Scientist: What surface does this nanobody cover on its target, an archaeal DUF424 domain-containing protein? Here are the sequences.

Target: MPQLSRKEKGSEIVITICDSELFGENFQEGDVKLEIDESFYGGEEATVDECLDALKEATIANMVGSIVEHAIEIGYVDPENVLEVEGVPHAQMARL

Starting nanobody: QVQLQESGGGLVQAGGSLRLSCAVSGSNLILFQMGWYRQAPGKQREFVASISLRGSTDYRDSVKGRFTISRDNAKNTVYLQMNSLKPEDTAVYYCNADQNWDGGSGLYVEYWGQGTQVTVSS

This is the structural model for those sequences.
């Protein structure tokens, strides 16, 4: 299940979306590491539609796991900018 | 594949100016905190300047007021304008892109350019 968090930092609206089963896991391929810290990614369980709606408000978003495929489908994420680490996709989105 | 290409280095007299460029290919510049570092012979690499995706800048104290980092998102390029150059600024200058720009995302990947030599003669 994805968990969704919303944080405000100055003028930024920071959205995180991460599958809860990934919390506390560490992944590495070569020089690329992905460490899933629940203090950053933890939030409330949300549906895919709720996660995609939240991305509309984001100025910065960090996405890990199952949501990435959906963000690609609606055009928020370019698949060439997705990093997969041990099969786990990570994507970021930024708006001006 | 993300690549960084520096240019603009060279030999200049003290008091002179140079503009370094760092062209990013293989990804969108807006996804990175960009930075310049430098390394003189026999010394450790040191931070020079950084610019966030929103344009917030930070500088090493010894270059404040003389160097300006900027970004041109349309050209996918970051610049370092270096004015009032001193012999102490002589170094290889490296461009850096860091995707873990907020320190909390858990994604650790850095990209470095090959470096461009800046030599300031007295």
């Amino acid at each position: 299940m994805p968990q969704l968090s919303r944080k405000e930092k100055g003028s930024e609206i920071v959205i995180t979306i991460c599958d809860s089963e990934l919390f506390g896991e560490n992944f590495q391929e070569g020089d690329v590491k992905l460490e899933i810290d629940e203090s950053f990614y933890g939030g409330e369980e949300a549906t895919v539609d709720e996660c995609l709606d939240a991305l509309k408000e984001a100025t910065i978003a960090n996405m890990v796991g199952s949501i990435v495929e959906h963000a690609i489908e609606i055009g928020y994420v370019d698949p060439e900018n997705v990093l997969e680490v041990e099969g786990v996709p990570h994507a970021q989105m930024a708006r001006l | 594949q993300v690549q960084l290409q520096e240019s603009g280095g060279g030999l200049v007299q003290a008091g002179g100016s140079l503009r370094l460029s760092c062209a990013v290919s293989g990804s969108n510049l807006i996804l990175f905190q960009m930075g310049w570092y430098r390394q003189a012979p026999g010394k450790q690499r040191e931070f020079v300047a950084s610019i966030s995706l929103r344009g917030s800048t930070d500088y090493r104290d010894s270059v404040k007021g003389r160097f300006t980092i900027s970004r041109d998102n349309a050209k996918n390029t970051v610049y370092l304008q270096m004015n009032s150059l001193k012999p102490e600024d002589t170094a290889v200058y490296y461009c850096n892109a860091d995707q873990n720009w907020d320190g909390g995302s858990g994604l650790y990947v850095e990209y470095w350019g090959q470096g461009t030599q800046v030599t300031v003669s007295s």

Colleague: Mostly strands and adjoining loops, with a mix of hydrophobic and polar side chains, reached by all three CDRs. Numbering runs sequentially along each chain, without an antibody scheme. The structures and binding changes are all computed, not measured in the lab.

Scientist: With each variant compared to its parent, the best nanobody so far, is L107P a help, a hindrance, or neither?

Colleague: A large predicted hindrance. The binder's L107, in CDR3, lies against target L34, L83 and H90, and with proline no reliable binding pose emerges. Proline probably cannot fill that largely hydrophobic patch, and may also distort the backbone.

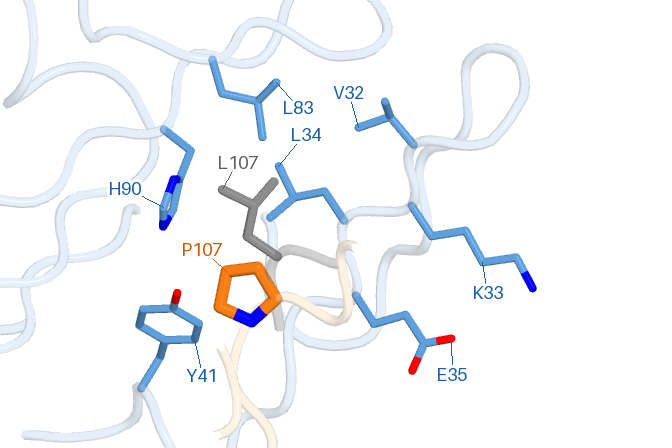
L107P near target L34, L83 and H90, with the old side chain gray, the new one orange and target residues blue. The close-ups each come from a single predicted structure, whose polar contacts are dashed; only those that persist from model to model count as bonds in the text.

Scientist: Is Y108D neutral for binding?

Colleague: No, it's predicted to be detrimental. This CDR3 tyrosine forms a backbone-to-backbone hydrogen bond with target K33 and rests against K33 and E35. Aspartate keeps the K33 interactions but loses E35, plausibly because it is shorter and shares glutamate's negative charge.

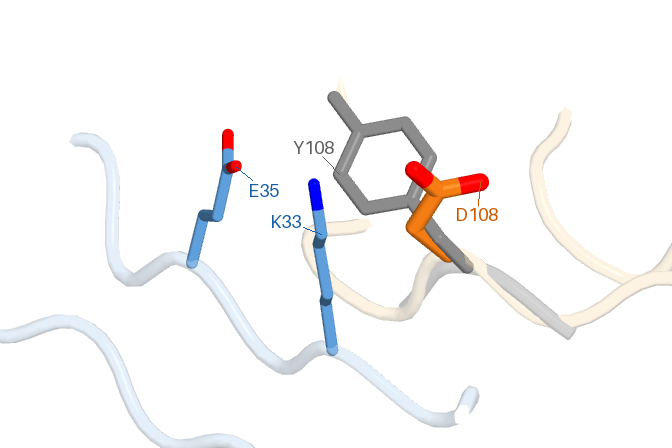
Y108D beside target K33 and E35.

Scientist: Does the W101I variant bind less well than the parent?

Colleague: No, it's predicted to bind better, and becomes the parent. The CDR3 tryptophan contacts target I60 and Q92, while isoleucine keeps only I60. In the binder's CDR2, L53 now reaches target I60 and L96, although R54 loses its hydrogen bond to the target's T59 backbone. A smaller hydrophobic residue may let the neighbouring loop settle more favorably.

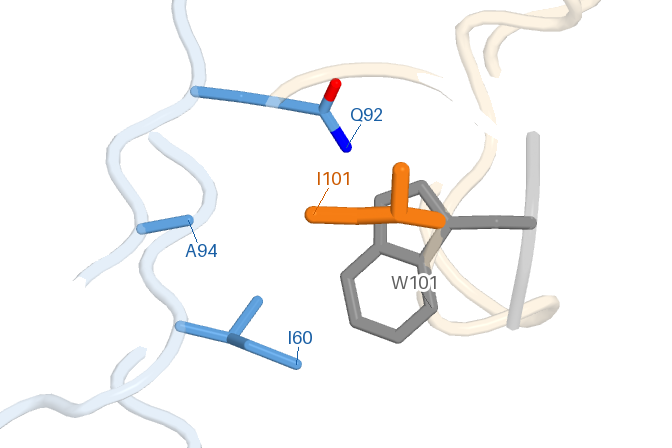
W101I with target I60, Q92 and A94.

Scientist: How does L31F bind compared with that parent?

Colleague: More weakly, as modelled. Leucine here in CDR1 touches target N81, Q92 and M93. Phenylalanine loses M93, and the binder's L53 comes away from target A94 and L96. The ring may be too bulky to sit as leucine does.

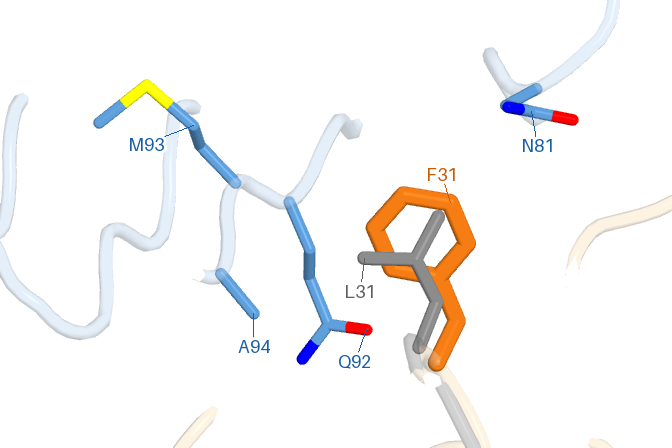
L31F with target N81, Q92, M93 and A94.

Scientist: Should I prioritize S27I?

Colleague: No, predicted binding falls. This CDR1 serine hydrogen-bonds to target N81, whereas isoleucine, lacking a hydroxyl, finds no stable contact. Binder Q99 and I101 gain interactions with target Q92, but binder L53 loses target I60, A94 and L96, so the cost may extend beyond the missing bond.

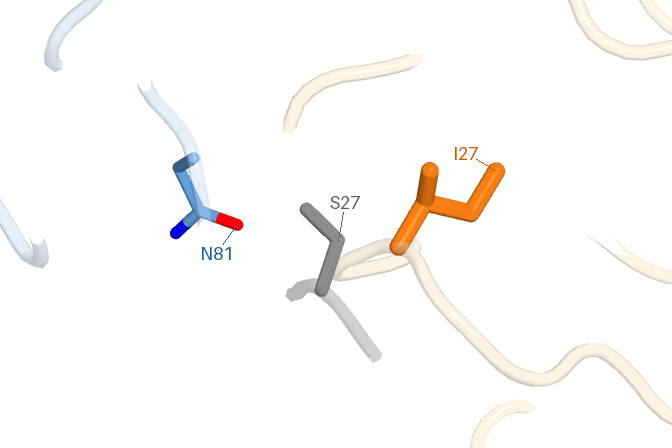
S27I beside target N81.

Scientist: What's your verdict on G106F?

Colleague: A major hindrance in the prediction. The backbone of this CDR3 glycine hydrogen-bonds to that of target E35, and with phenylalanine the nanobody cannot be placed with confidence. Such a close approach to the strand probably leaves little room for a ring, or needs glycine's backbone freedom.

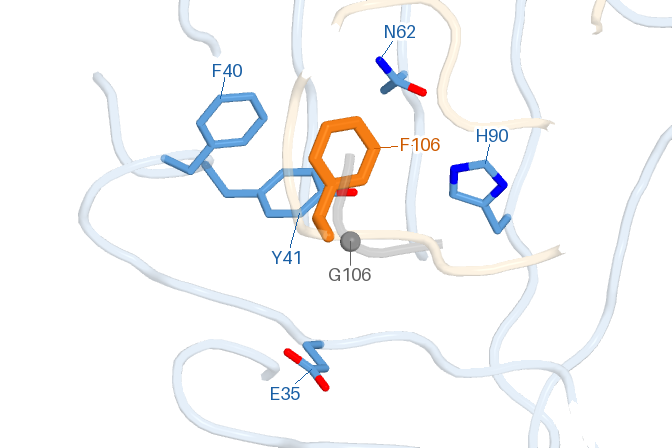
G106F near target E35, F40 and Y41.

Scientist: Is S105T a neutral mutation?

Colleague: No, it's expected to weaken binding. Either residue at this CDR3 position hydrogen-bonds through its backbone to target Y41, but with threonine the binder's I101 loses target I60. The added methyl may shift the loop, though the local contact doesn't explain the loss.

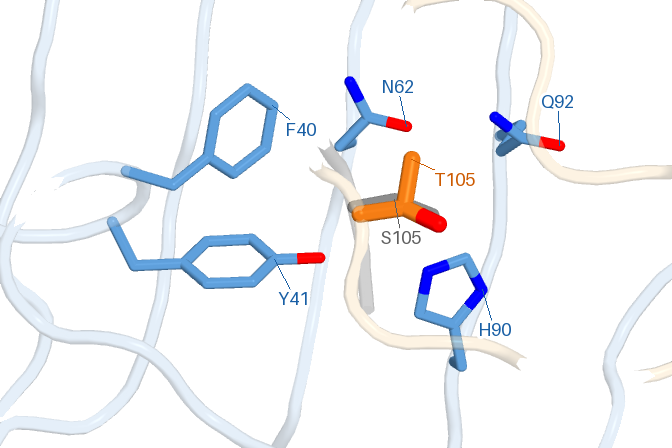
S105T near target F40, Y41 and N62.

Scientist: Does L107N bind less well than the parent?

Colleague: Yes, far less well by prediction. Leucine's fit against target L34, L83 and H90 gives way to an uncertain pose. Asparagine is similar in size but polar, so together with proline it suggests that this CDR3 position needs both hydrophobicity and reach.

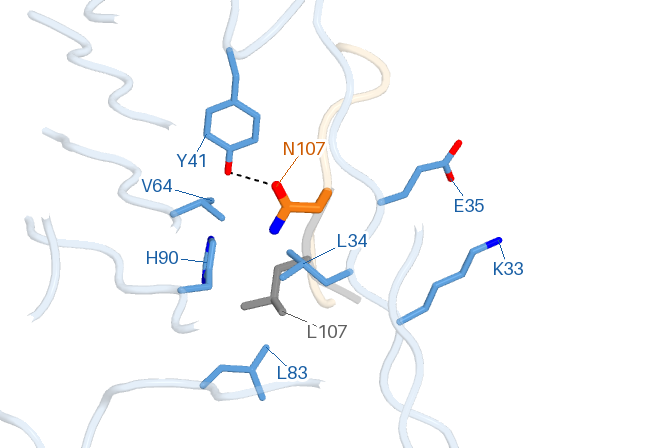
L107N near target L34, L83 and H90.

Scientist: Describe how V109I compares with the parent.

Colleague: Its modelled binding is about the same, so valine stays. Both residues, here in CDR3, touch target V32, and the longer isoleucine also reaches L83. An added hydrophobic contact doesn't necessarily bring a gain.

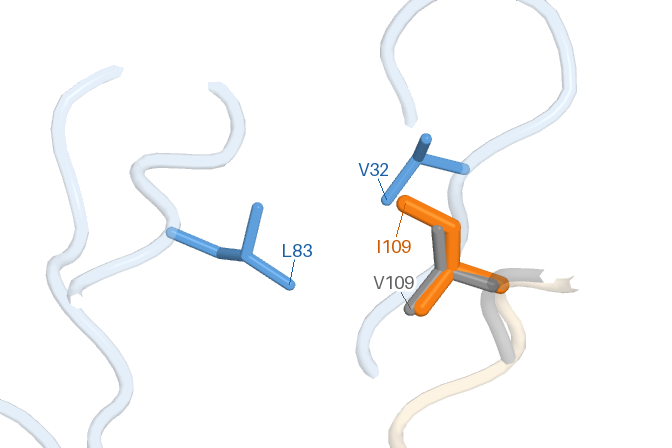
V109I with target V32 and L83.

Scientist: Does I30V deserve priority when I choose binders to make?

Colleague: No, computed binding drops. Isoleucine in CDR1 spans target A94 and L96, while valine reaches only L96. Being a carbon shorter, it probably buries less of that hydrophobic surface.

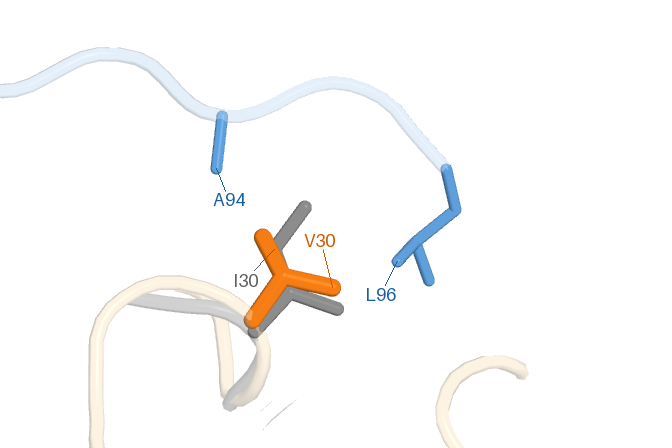
I30V with target A94 and L96.

Scientist: And I30P: help, hindrance, or neither?

Colleague: A predicted hindrance. Proline loses target A94 and only grazes L96. Binder L29 picks up target N81, but binder L53 loses target I60 and A94, and binder R54 loses target L96. Constraining the CDR1 backbone may disturb how CDR2 sits as well.

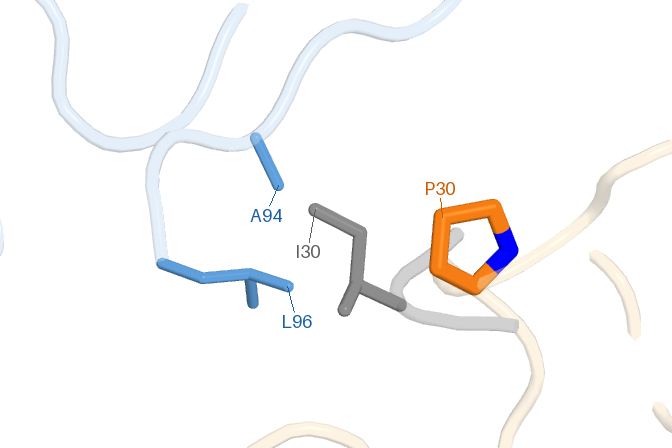
I30P with target A94 and L96.

Scientist: Is Q99A neutral as far as binding goes?

Colleague: Yes, about neutral in the prediction, and it isn't carried forward. In the parent, this CDR3 glutamine only brushes target N81, L83 and Q92, so there seems little to lose. With alanine, the backbones of binder A99 and L31 both hydrogen-bond to target Q92, without a clear net benefit.

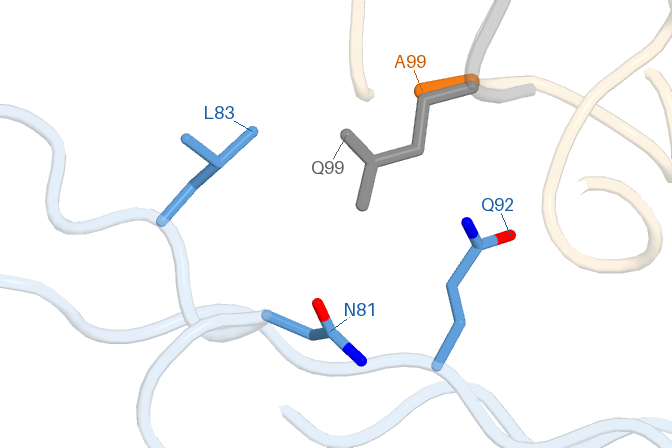
Q99A near target N81, L83 and Q92.

Scientist: Does the S105P variant bind less well than the parent?

Colleague: No, predicted binding improves, so the parent now carries W101I+S105P. Serine's backbone hydrogen bond to target Y41 is replaced by proline resting against target D37 and F40. Target Q92 also gains a hydrogen bond from the binder's L31 backbone and contact with its I101. Proline's ring suits an aromatic neighbour and may hold CDR3 in a favorable shape, which threonine may not do.

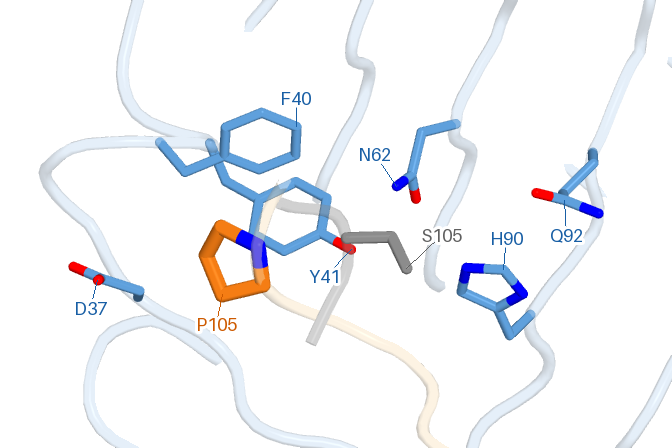
S105P near target D37, F40 and Y41.

Scientist: How does L31I compare with this parent?

Colleague: It's predicted to bind much more weakly. Leucine touches target N81, Q92 and M93 and hydrogen-bonds through its backbone to Q92, while isoleucine keeps only N81. They are the same size, but isoleucine branches closer to the backbone. Taken with phenylalanine, that suggests this CDR1 site selects for shape.

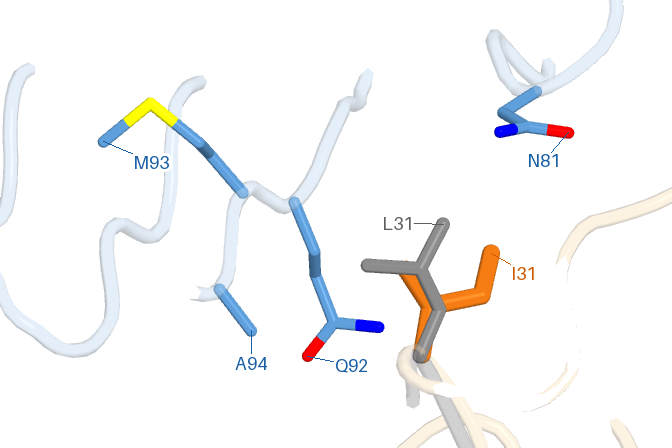
L31I with target N81, Q92, M93 and A94.

Scientist: Should I prioritize R54G?

Colleague: No, binding is expected to fall. This CDR2 arginine lies against target E12 and L96, forms a salt bridge with E12, and hydrogen-bonds to the R95 backbone. Glycine retains only a faint touch on E12. Losing both charge and reach is the likely cause.

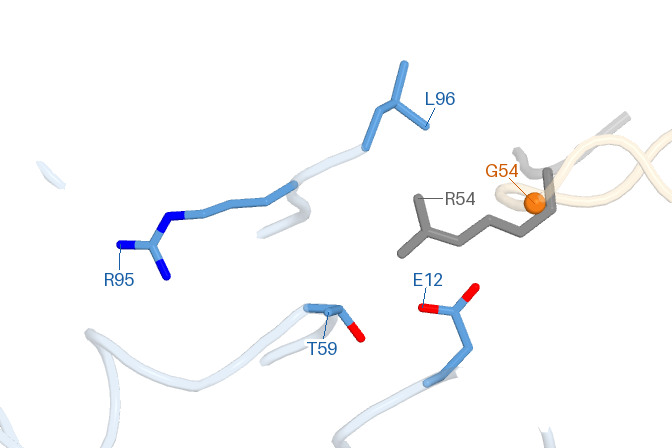
R54G with target E12, T59, R95 and L96.

Scientist: What's the verdict on the reversion I101W?

Colleague: A large predicted hindrance. Isoleucine now contacts target I60 and Q92, and tryptophan keeps only I60. Hydrogen bonds also disappear between the binder's L31 backbone and target Q92, and between binder D102 and target N62. The bulky ring seems to unsettle its neighbours, and isoleucine is favored with either serine or proline at binder position 105.

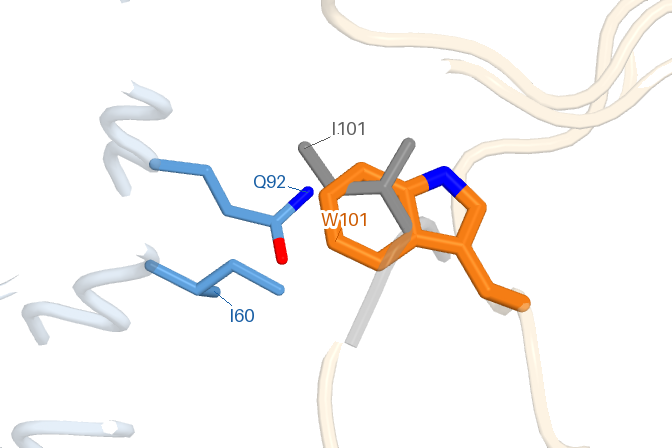
I101W with target I60 and Q92, the old binder laid onto the new pose.

Scientist: Is D102S a neutral mutation?

Colleague: Yes, computed binding is about unchanged, and aspartate stays. Both residues at this CDR3 position hydrogen-bond to target N62 and, through their backbone, to target K9. A small polar side chain appears sufficient, without the charge.

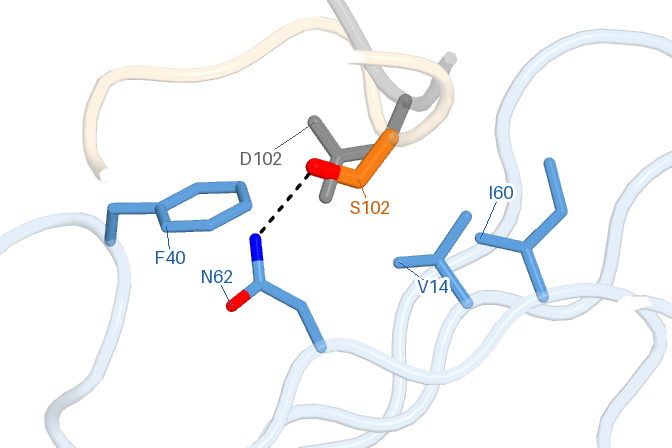
D102S near target V14, F40, I60 and N62.

Scientist: Which design comes out best overall?

Colleague: W101I+S105P, which is predicted to bind far better than the starting nanobody and has a confidently modelled interface.

Its sequence: QVQLQESGGGLVQAGGSLRLSCAVSGSNLILFQMGWYRQAPGKQREFVASISLRGSTDYRDSVKGRFTISRDNAKNTVYLQMNSLKPEDTAVYYCNADQNIDGGPGLYVEYWGQGTQVTVSS

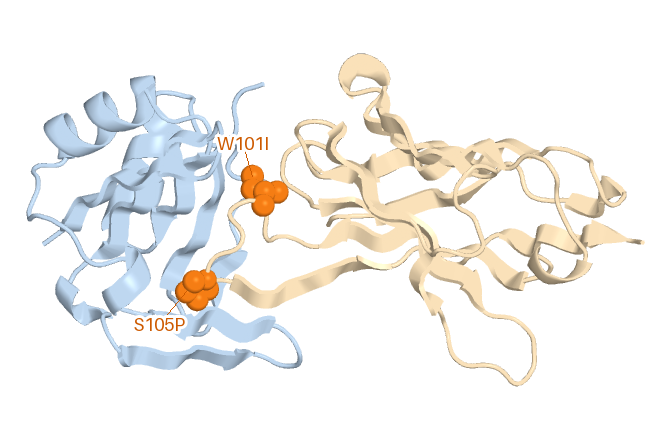
The whole final complex, with the target pale blue, the binder pale orange and the W101I and S105P side chains as orange spheres.

Scientist: So what does this target want from a binder?

Colleague: The predictions favor a CDR3 that pairs its backbone with the target strand at K33 and E35. That means glycine at binder position 106, leucine at 107 against target L34, L83 and H90, and tyrosine at 108 across target K33 and E35. They also favor isoleucine at binder position 101 against target I60 and Q92, and proline at 105 against target D37 and F40.

In the other loops, they favor the binder's S27 as a hydrogen-bond partner for target N81, its I30 spanning target A94 and L96, its L31 fitted to target N81, Q92 and M93, and its long, positive R54 paired with target E12. Binder positions 99, 102 and 109 look more tolerant, accepting alanine, serine and isoleucine respectively.

The predictions weigh most heavily against proline or asparagine at binder position 107, large aromatic rings at 101 or 106, and isoleucine at 31. They also discourage shortening 30, 54 or 108, and placing isoleucine at 27, phenylalanine at 31 or threonine at 105. On this surface, even a chemically conservative mutation can cost predicted binding when its shape differs.